# A minibinder interface on a Weissella DUF1934 protein

The target was a DUF1934 domain-containing protein from Weissella. Its site combined hydrophobic and polar side chains on several strands and their adjoining loops.

Target sequence: MLQKITIMLTNTIQQADTTEVFTFDEPGTLSVINDHTYLRFTETAPVKTPVTVKINPDHTLMITRNGQSKLQLTLNPTIPTVTHYHTPLGVINMTVQTDQTIIHLDQGIIWARYTLYQGDDLVGQYTFDLNFK

Starting 76-residue minibinder: RTAREKDDDDKEKLKEIAKKHGLSYDDVITLQLELMEEGQVGGLYPRVNEDIEGVTDEVLREIMIATIQMYLKVFQ

The two are predicted to dock like this:
């Protein structure tokens, strides 16, 4: 069943000595298919980017940003995962370490903090703070 | 902010890497493109351009990490 919702998202990006925060309040949709929950919306900053958030029954979280570049993150706090970041200049392979997730769908809460590495090199730390209603 | 203004910020980061390591901006751009074209294996950097002097693993690492960081902010 497709449900219209409002997404309130704060992305915090910490890279080297900088921290950037992007906040927006956008319409979106929620659907549940075979106990998998899907949220779809468009991030409006810094660039318009279609986003799909998938929550599996085991509460593994997948975030797909599909703009001119495609980034698909699998966030699993129990094991590291790998992303293949597709950019116009090539594919960048990174390890995703999920530091914590907090998921309460009945309260409209999807929160994750994760760290990206290329090999042993720290790329950055990221917080995905999504609320919906 | 426009895409052109964000591109200017990216250029400044690469110019800073060039200045730090005594390289020209054009050489840093050449290395960036070669890193992206020749291989994307986690923790391994692609082949080094032999025509550019002063290229170290640290230079290649800094260029690659900056490039990844730029794309993660802009999602081109």
């Amino acid at each position: 069943m497709l449900q219209k919702i409002t997404i309130m998202l704060t992305n915090t990006i910490q890279q080297a000595d900088t921290t950037e925060v992007f906040t927006f309040d956008e319409p979106g949709t929620l659907s549940v298919i075979n106990d998998h929950t899907y949220l779809r919306f468009t991030e409006t900053a810094p660039v318009k980017t279609p986003v799909t958030v998938k929550i599996n029954p085991d509460h593994t979280l997948m975030i797909t940003r599909n703009g001119q570049s495609k980034l698909q993150l699998t966030l699993n706090p129990t094991i590291p995962t790998v992303t293949h970041y597709h950019t116009p200049l090539g594919v960048i392979n990174m390890t995703v370490q999920t530091d914590q997730t907090i998921i309460h769908l009945d309260q409209g809460i999807i929160w994750a903090r994760y760290t990206l590495y290329q090999g042993d090199d720290l790329v950055g730390q990221y917080t995905f703070d999504l609320n919906f209603k | 902010r426009t895409a052109r203004e964000k591109d200017d910020d990216d250029k400044e980061k690469l110019k800073e890497i060039a200045k730090k390591h005594g390289l020209s901006y054009d050489d840093v751009i050449t290395l960036q493109l070669e890193l992206m074209e020749e291989g994307q294996v986690g923790g391994l950097y692609p082949r080094v351009n032999e025509d550019i002097e002063g290229v170290t693993d640290e230079v290649l690492r800094e260029i690659m990490i900056a490039t990844i960081q730029m794309y993660l902010k802009v999602f081109q």

Initially, binder helix 2 rested Ile68, Tyr71 and Leu72 on a patch including target Tyr85, Ile92, Met94 and Val123, while basic binder residues paired with target Glu20 and Asp121. Each step edited the best design so far, called the parent. All structures and outcomes were computed from models of the interface, and none was measured.

## Helix 2 and the binder strands

Step 1 made L33F in strand 1, where leucine lay against target Leu89. The edit was predicted to be inconsequential for binding. Phenylalanine touched the same residue, so its extra bulk apparently added little.

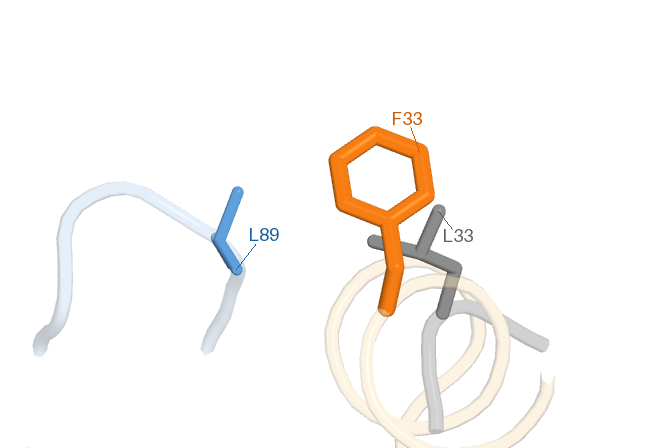
L33F beside target Leu89, with the old side chain gray, the new one orange and target residues blue. The close-ups each come from a single predicted structure, whose polar contacts are dashed; some don't hold up in repeat predictions, and the text doesn't count them.

Step 2, R61Y, replaced a helix 2 arginine that formed a salt bridge with target Asp121. The modelled variant underperformed the parent. It could not be placed reliably, perhaps because neutral tyrosine could not supply the charge pairing.

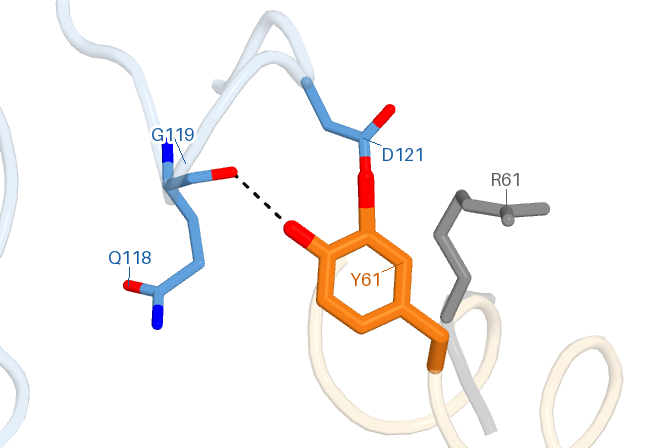
R61Y near target Gln118, Gly119 and Asp121.

Step 3 tested F75L, where phenylalanine grazed target Ser69, Tyr85 and their neighbours. The variant was expected to bind about as well as the parent. Leucine still brushed those two residues, suggesting that the ring contributed little in this pose.

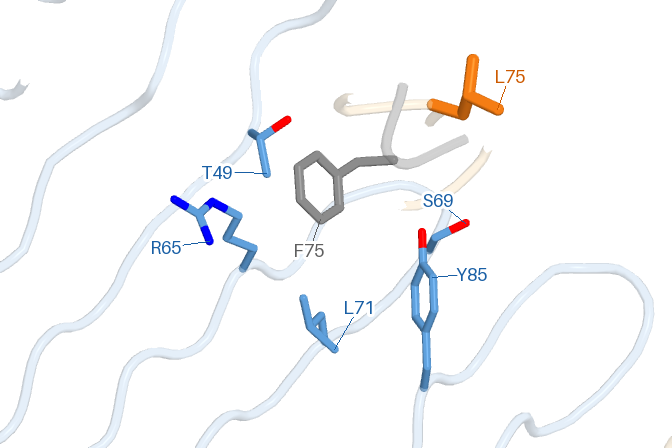
F75L near target Arg65, Ser69 and Tyr85.

Step 4 introduced Y71L, where tyrosine contacted target Tyr85, Thr87 and Leu89. The edit boosted predicted affinity and was carried forward. Leucine lost Leu89 but kept the other contacts, including a backbone hydrogen bond to Tyr85. A compact aliphatic side chain probably fitted this edge more easily.

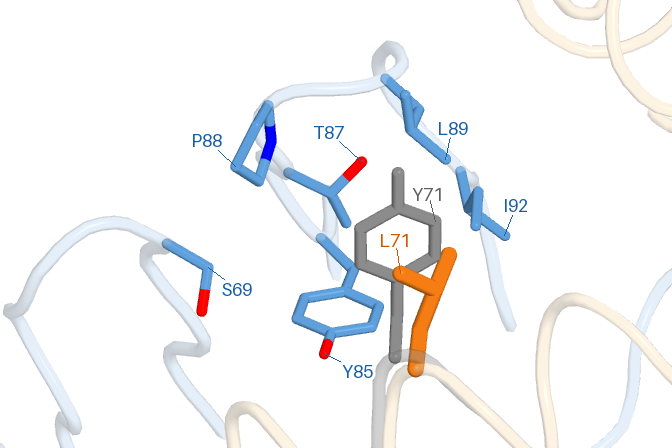
Y71L beside target Tyr85, Thr87 and Leu89.

Step 5 combined Y45A/Q69R. Binder Tyr45 had hydrogen-bonded to target Gln118 and Asp121, and binder Gln69 to target Gln15 and Val123. The pair lowered computed affinity. Alanine made no lasting contact, while arginine gained a bond to the backbone of target Leu122 but lost the bond to Gln15. Removing the tyrosine may have been costly, although neither edit was isolated.

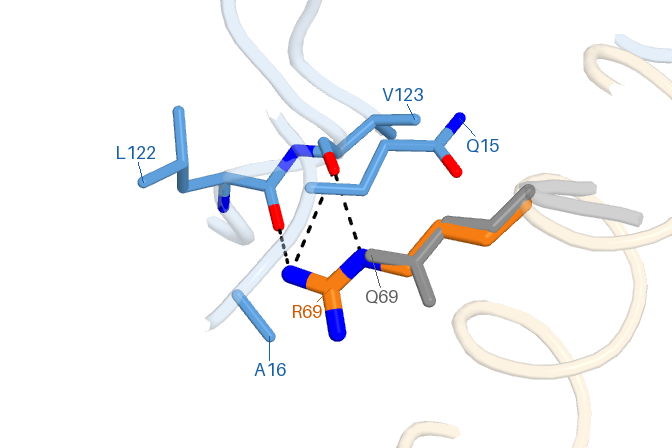
Q69R near target Gln15, Leu122 and Val123.

Step 6 made M64R, where methionine only skimmed target Ile92 and Gln118. The target was predicted to be held about equally tightly. Arginine hydrogen-bonded to Gln118 and paired with target Asp121, but binder Tyr45 lost its own bond to Gln118, so gains and losses may have cancelled.

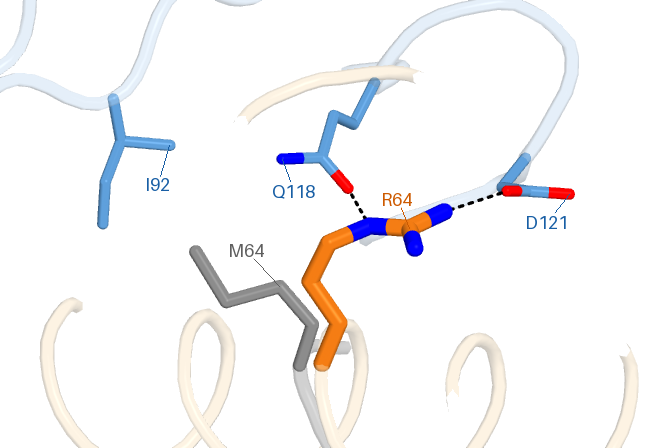
M64R near target Ile92, Gln118 and Asp121.

Step 7 combined D7F/P46L/Q69R/M70F. Of the replaced residues, only Gln69 steadily touched the target, at Gln15 and Val123. The set was beneficial for predicted binding and was retained. Binder Arg69 bonded to the backbones of target Leu122 and Val123, this time keeping the Gln15 bond, while the other new residues made no persistent contact. The added bond may have helped, but no single edit could be credited.

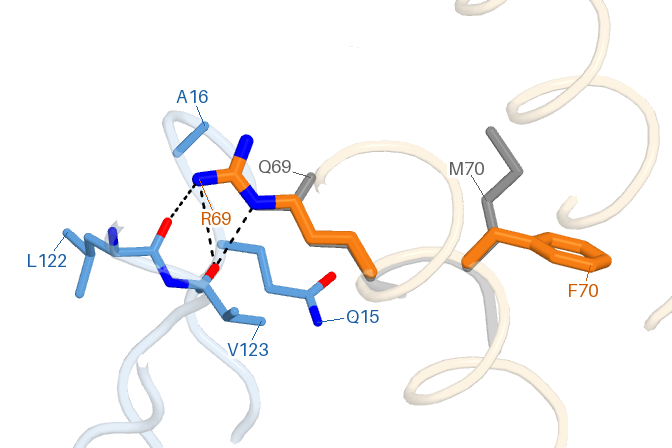
Q69R/M70F with target Gln15, Leu122 and Val123.

## The interface rim and supporting scaffold

Step 8 tested M36Y/Q76K. Binder Met36 lay against target Leu89, Gly90 and Ile92, and the terminal Gln76 loosely approached target Glu43, Arg65 and others. The variant fell short of the parent in modelled binding. Lysine formed a salt bridge with Glu43, but tyrosine retained only Leu89. Its rigid ring may have followed that loop less well than flexible methionine.

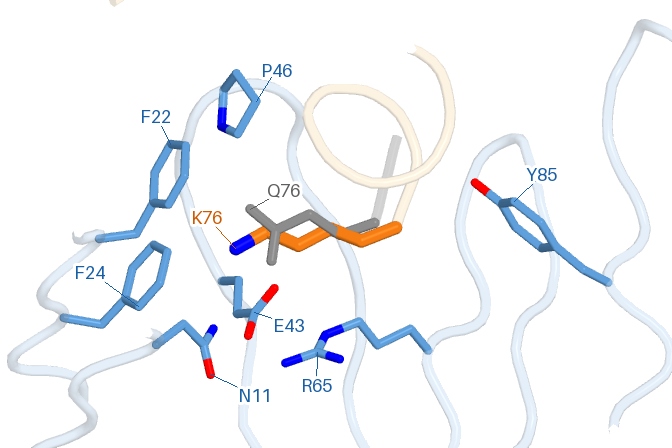
Q76K near target Phe22, Glu43 and Arg65.

Step 9 repeated M64R on the current parent, whose methionine just reached target Gln118. The variant was expected to bind worse. Arginine again engaged target Gln118 and Asp121, but binder Met36 lost target Gly90 and Ile92, and binder Lys6 lost target Glu20. The value of the new salt bridge seemed to depend on what shifted elsewhere.

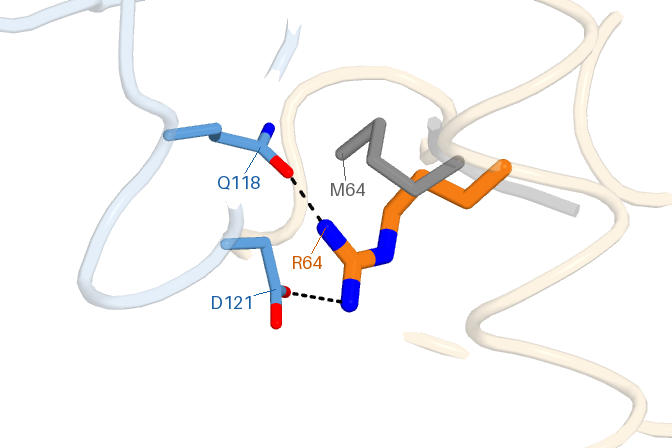
M64R beside target Gln118 and Asp121.

Step 10 combined M36A/R61Y/R69A/Q76V. The old residues respectively met the target's Leu89 loop, paired with its Asp121, bonded to its Leu122–Val123 backbone and grazed its Glu43 region. The set greatly reduced predicted affinity. No dependable pose emerged, plausibly because several anchors disappeared together.

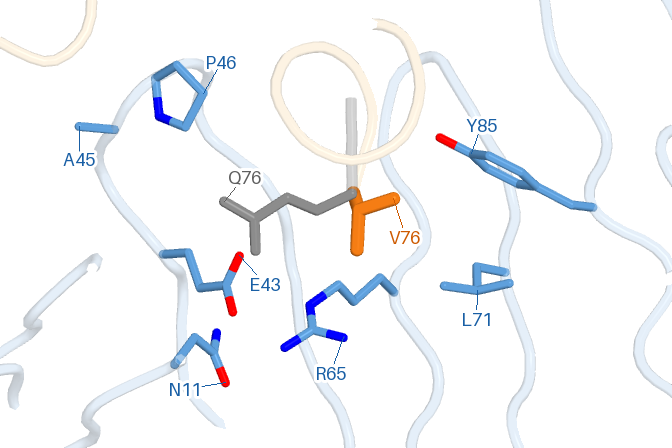
Q76V near target Glu43, Arg65 and Tyr85.

Step 11 made A18L in helix 1, where alanine had no stable target contact. Computed affinity fell sharply, and the binder's placement became uncertain. Interface contacts did not explain this, though leucine may have crowded the binder's own fold.

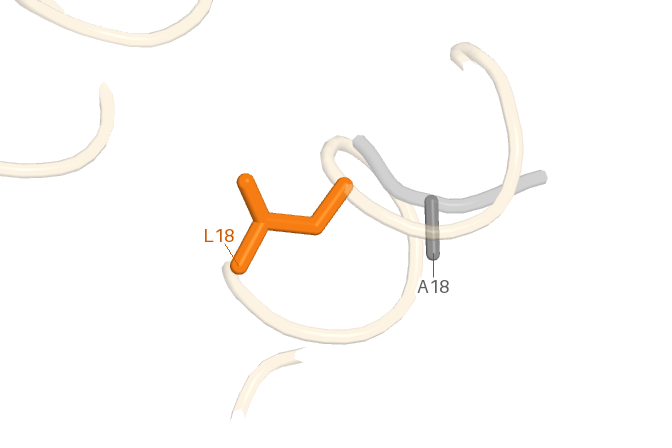
A18L laid onto the parent's pose, with no target residue close enough to draw.

Step 12, R1K, changed the N-terminal arginine that paired with target Glu20. The modelled hold on the target stayed about the same. Lysine made no lasting contact, suggesting that this salt bridge was dispensable.

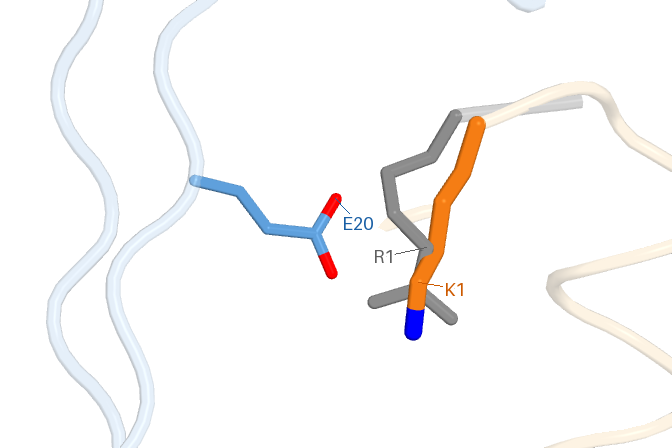
R1K near target Glu20.

Step 13 combined M36I/I65N, altering the methionine on the target's Leu89 loop and an isoleucine against target Gln118 and Asp121. The pair was very harmful to predicted binding and left no trustworthy pose. Branching at binder position 36 or lost hydrophobic surface at position 65 could have been responsible.

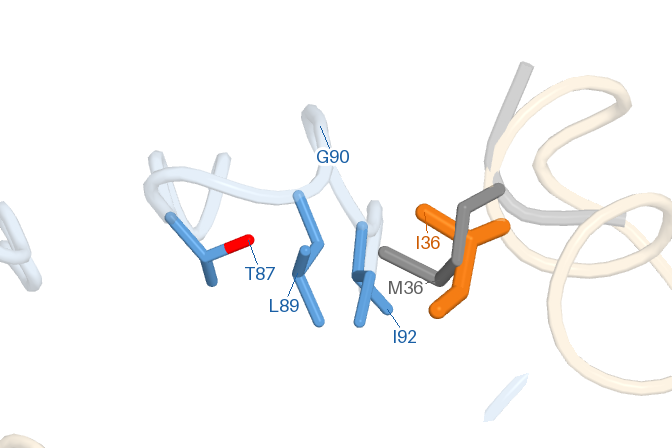
M36I beside target Leu89, Gly90 and Ile92.

Step 14, R1Q, returned to the arginine paired with target Glu20. The variant roughly matched the parent in computed binding. Glutamine did not settle on the target, again implying little need for this charge pair.

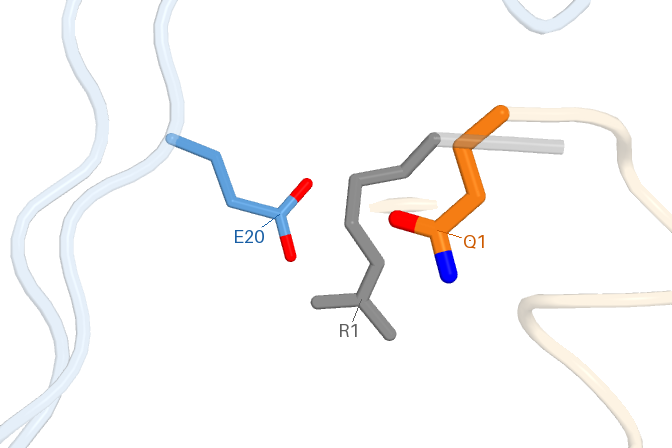
R1Q near target Glu20.

Step 15 tested K6F/Q32K. Binder Lys6 paired with target Glu20 and touched target Phe22, whereas binder Gln32 had no regular partner. The variant was expected to bind better and became the parent. Phenylalanine lay against Glu20 and Phe22, the new lysine brushed target Leu89, and binder Gln40 and Tyr45 gained hydrogen bonds to target Gln118. Aromatic packing may have helped, but the edits were not separated.

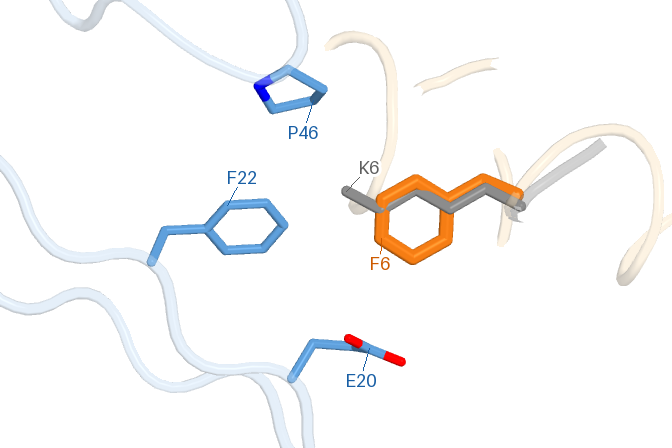
K6F beside target Glu20, Phe22 and Pro46.

Step 16, I52V, shortened a binder loop residue with no consistent target contact. The edit greatly boosted predicted affinity and was kept. Valine also stayed off the target, but binder Gln40 and Val41 gained hydrogen bonds to target Lys48 and Gln68, respectively. Binder Leu44 reached target Leu89 as binder Met36 left that loop. Removing one methyl group may have let strand 2 settle differently.

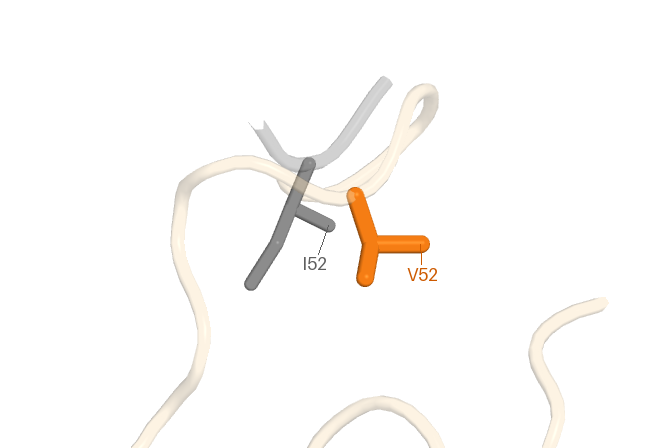
I52V, with no target residue close enough to draw.

## The central hydrophobic patch and its edge

Step 17 made L72I, where leucine contacted target Tyr85 and Leu116. Modelled affinity was essentially unchanged. Isoleucine kept Tyr85 and exchanged Leu116 for target Met94 and Tyr126, apparently an even trade of hydrophobic contacts.

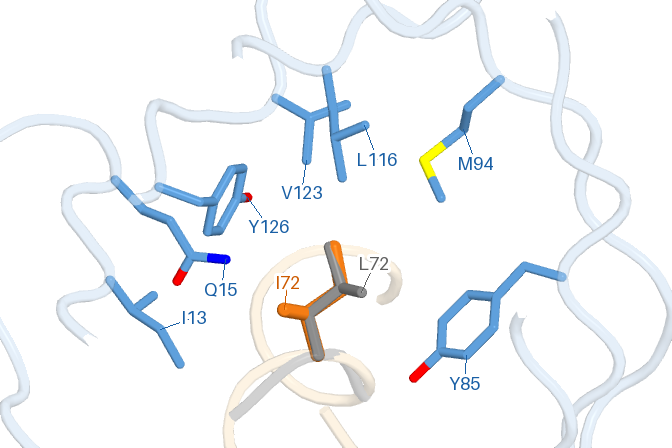
L72I among target Tyr85, Met94, Leu116 and Tyr126.

Step 18 tested I65Y, where isoleucine rested against target Asp121. The target was predicted to be held more weakly. Tyrosine hydrogen-bonded to Asp121 and the backbone of target Gln118, but binder Ile68 lost contact with Gln118. The large ring may have disturbed neighbouring packing more than its bonds repaid.

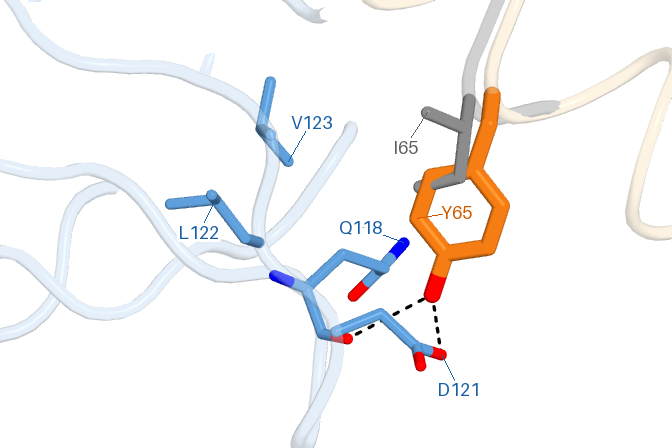
I65Y beside target Gln118, Asp121 and Val123.

Step 19 combined Y45I/I68T. Binder Tyr45 now only grazed target Leu89, while binder Ile68 sat among target Ile92, Met94, Gln118 and Val123. The pair severely harmed predicted binding. The new isoleucine made no lasting contact, and threonine bonded to Gln118 but lost Met94. The strand 2 contacts gained in step 16 also vanished. A small polar residue probably suited this patch poorly, although either edit could have contributed.

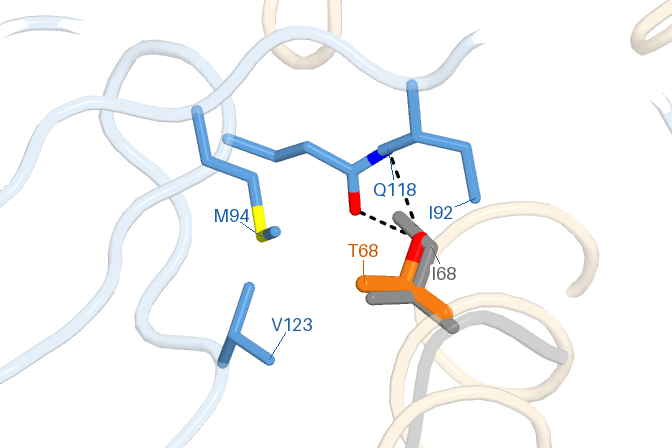
I68T among target Ile92, Met94, Gln118 and Val123.

## The whole interface

The best design came from step 16 and carried K6F/D7F/Q32K/P46L/I52V/Q69R/M70F/Y71L. It was predicted to bind far better than the start, with a confidently modelled interface.

Final sequence: RTAREFFDDDKEKLKEIAKKHGLSYDDVITLKLELMEEGQVGGLYLRVNEDVEGVTDEVLREIMIATIRFLLKVFQ

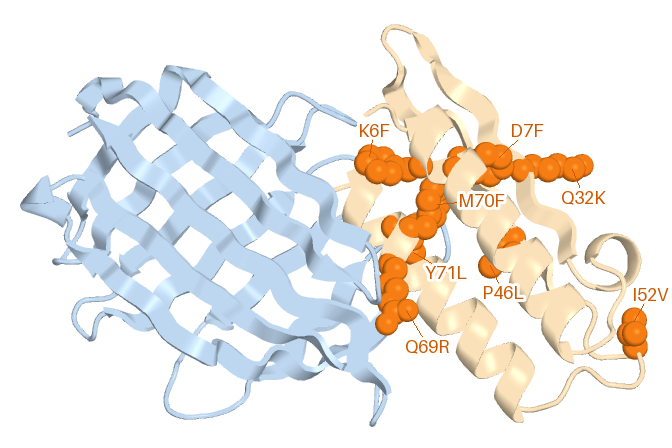
The final complex, with the target pale blue, the binder pale orange and side chains differing from the start as orange spheres.

The predictions favored aliphatic side chains at the centre of binder helix 2: Ile68 against target Ile92, Met94 and Val123, Leu71 against target Tyr85 and Thr87, and leucine or isoleucine at position 72. Around them, the favored design placed Ile65 against target Asp121, Arg69 on the target's Leu122–Val123 backbone and Phe6 against target Phe22, although the last two edits were adopted only in combinations. Binder Val52 appeared to act indirectly, accompanying strand 2 contacts with target Lys48, Gln68 and Leu89. Binder positions 1, 33 and 75 tolerated the substitutions tried.

The predictions disfavored leucine at binder position 18, tyrosine at 61 or 65, and combinations that put small polar residues at 65 or 68 or replaced Met36 while it touched the target. Extra salt bridges and hydrogen bonds, such as those from binder Arg64, did not by themselves improve predicted binding. Overall, the models preferred closely fitting hydrophobic side chains, bordered by hydrogen bonds that left the central packing intact.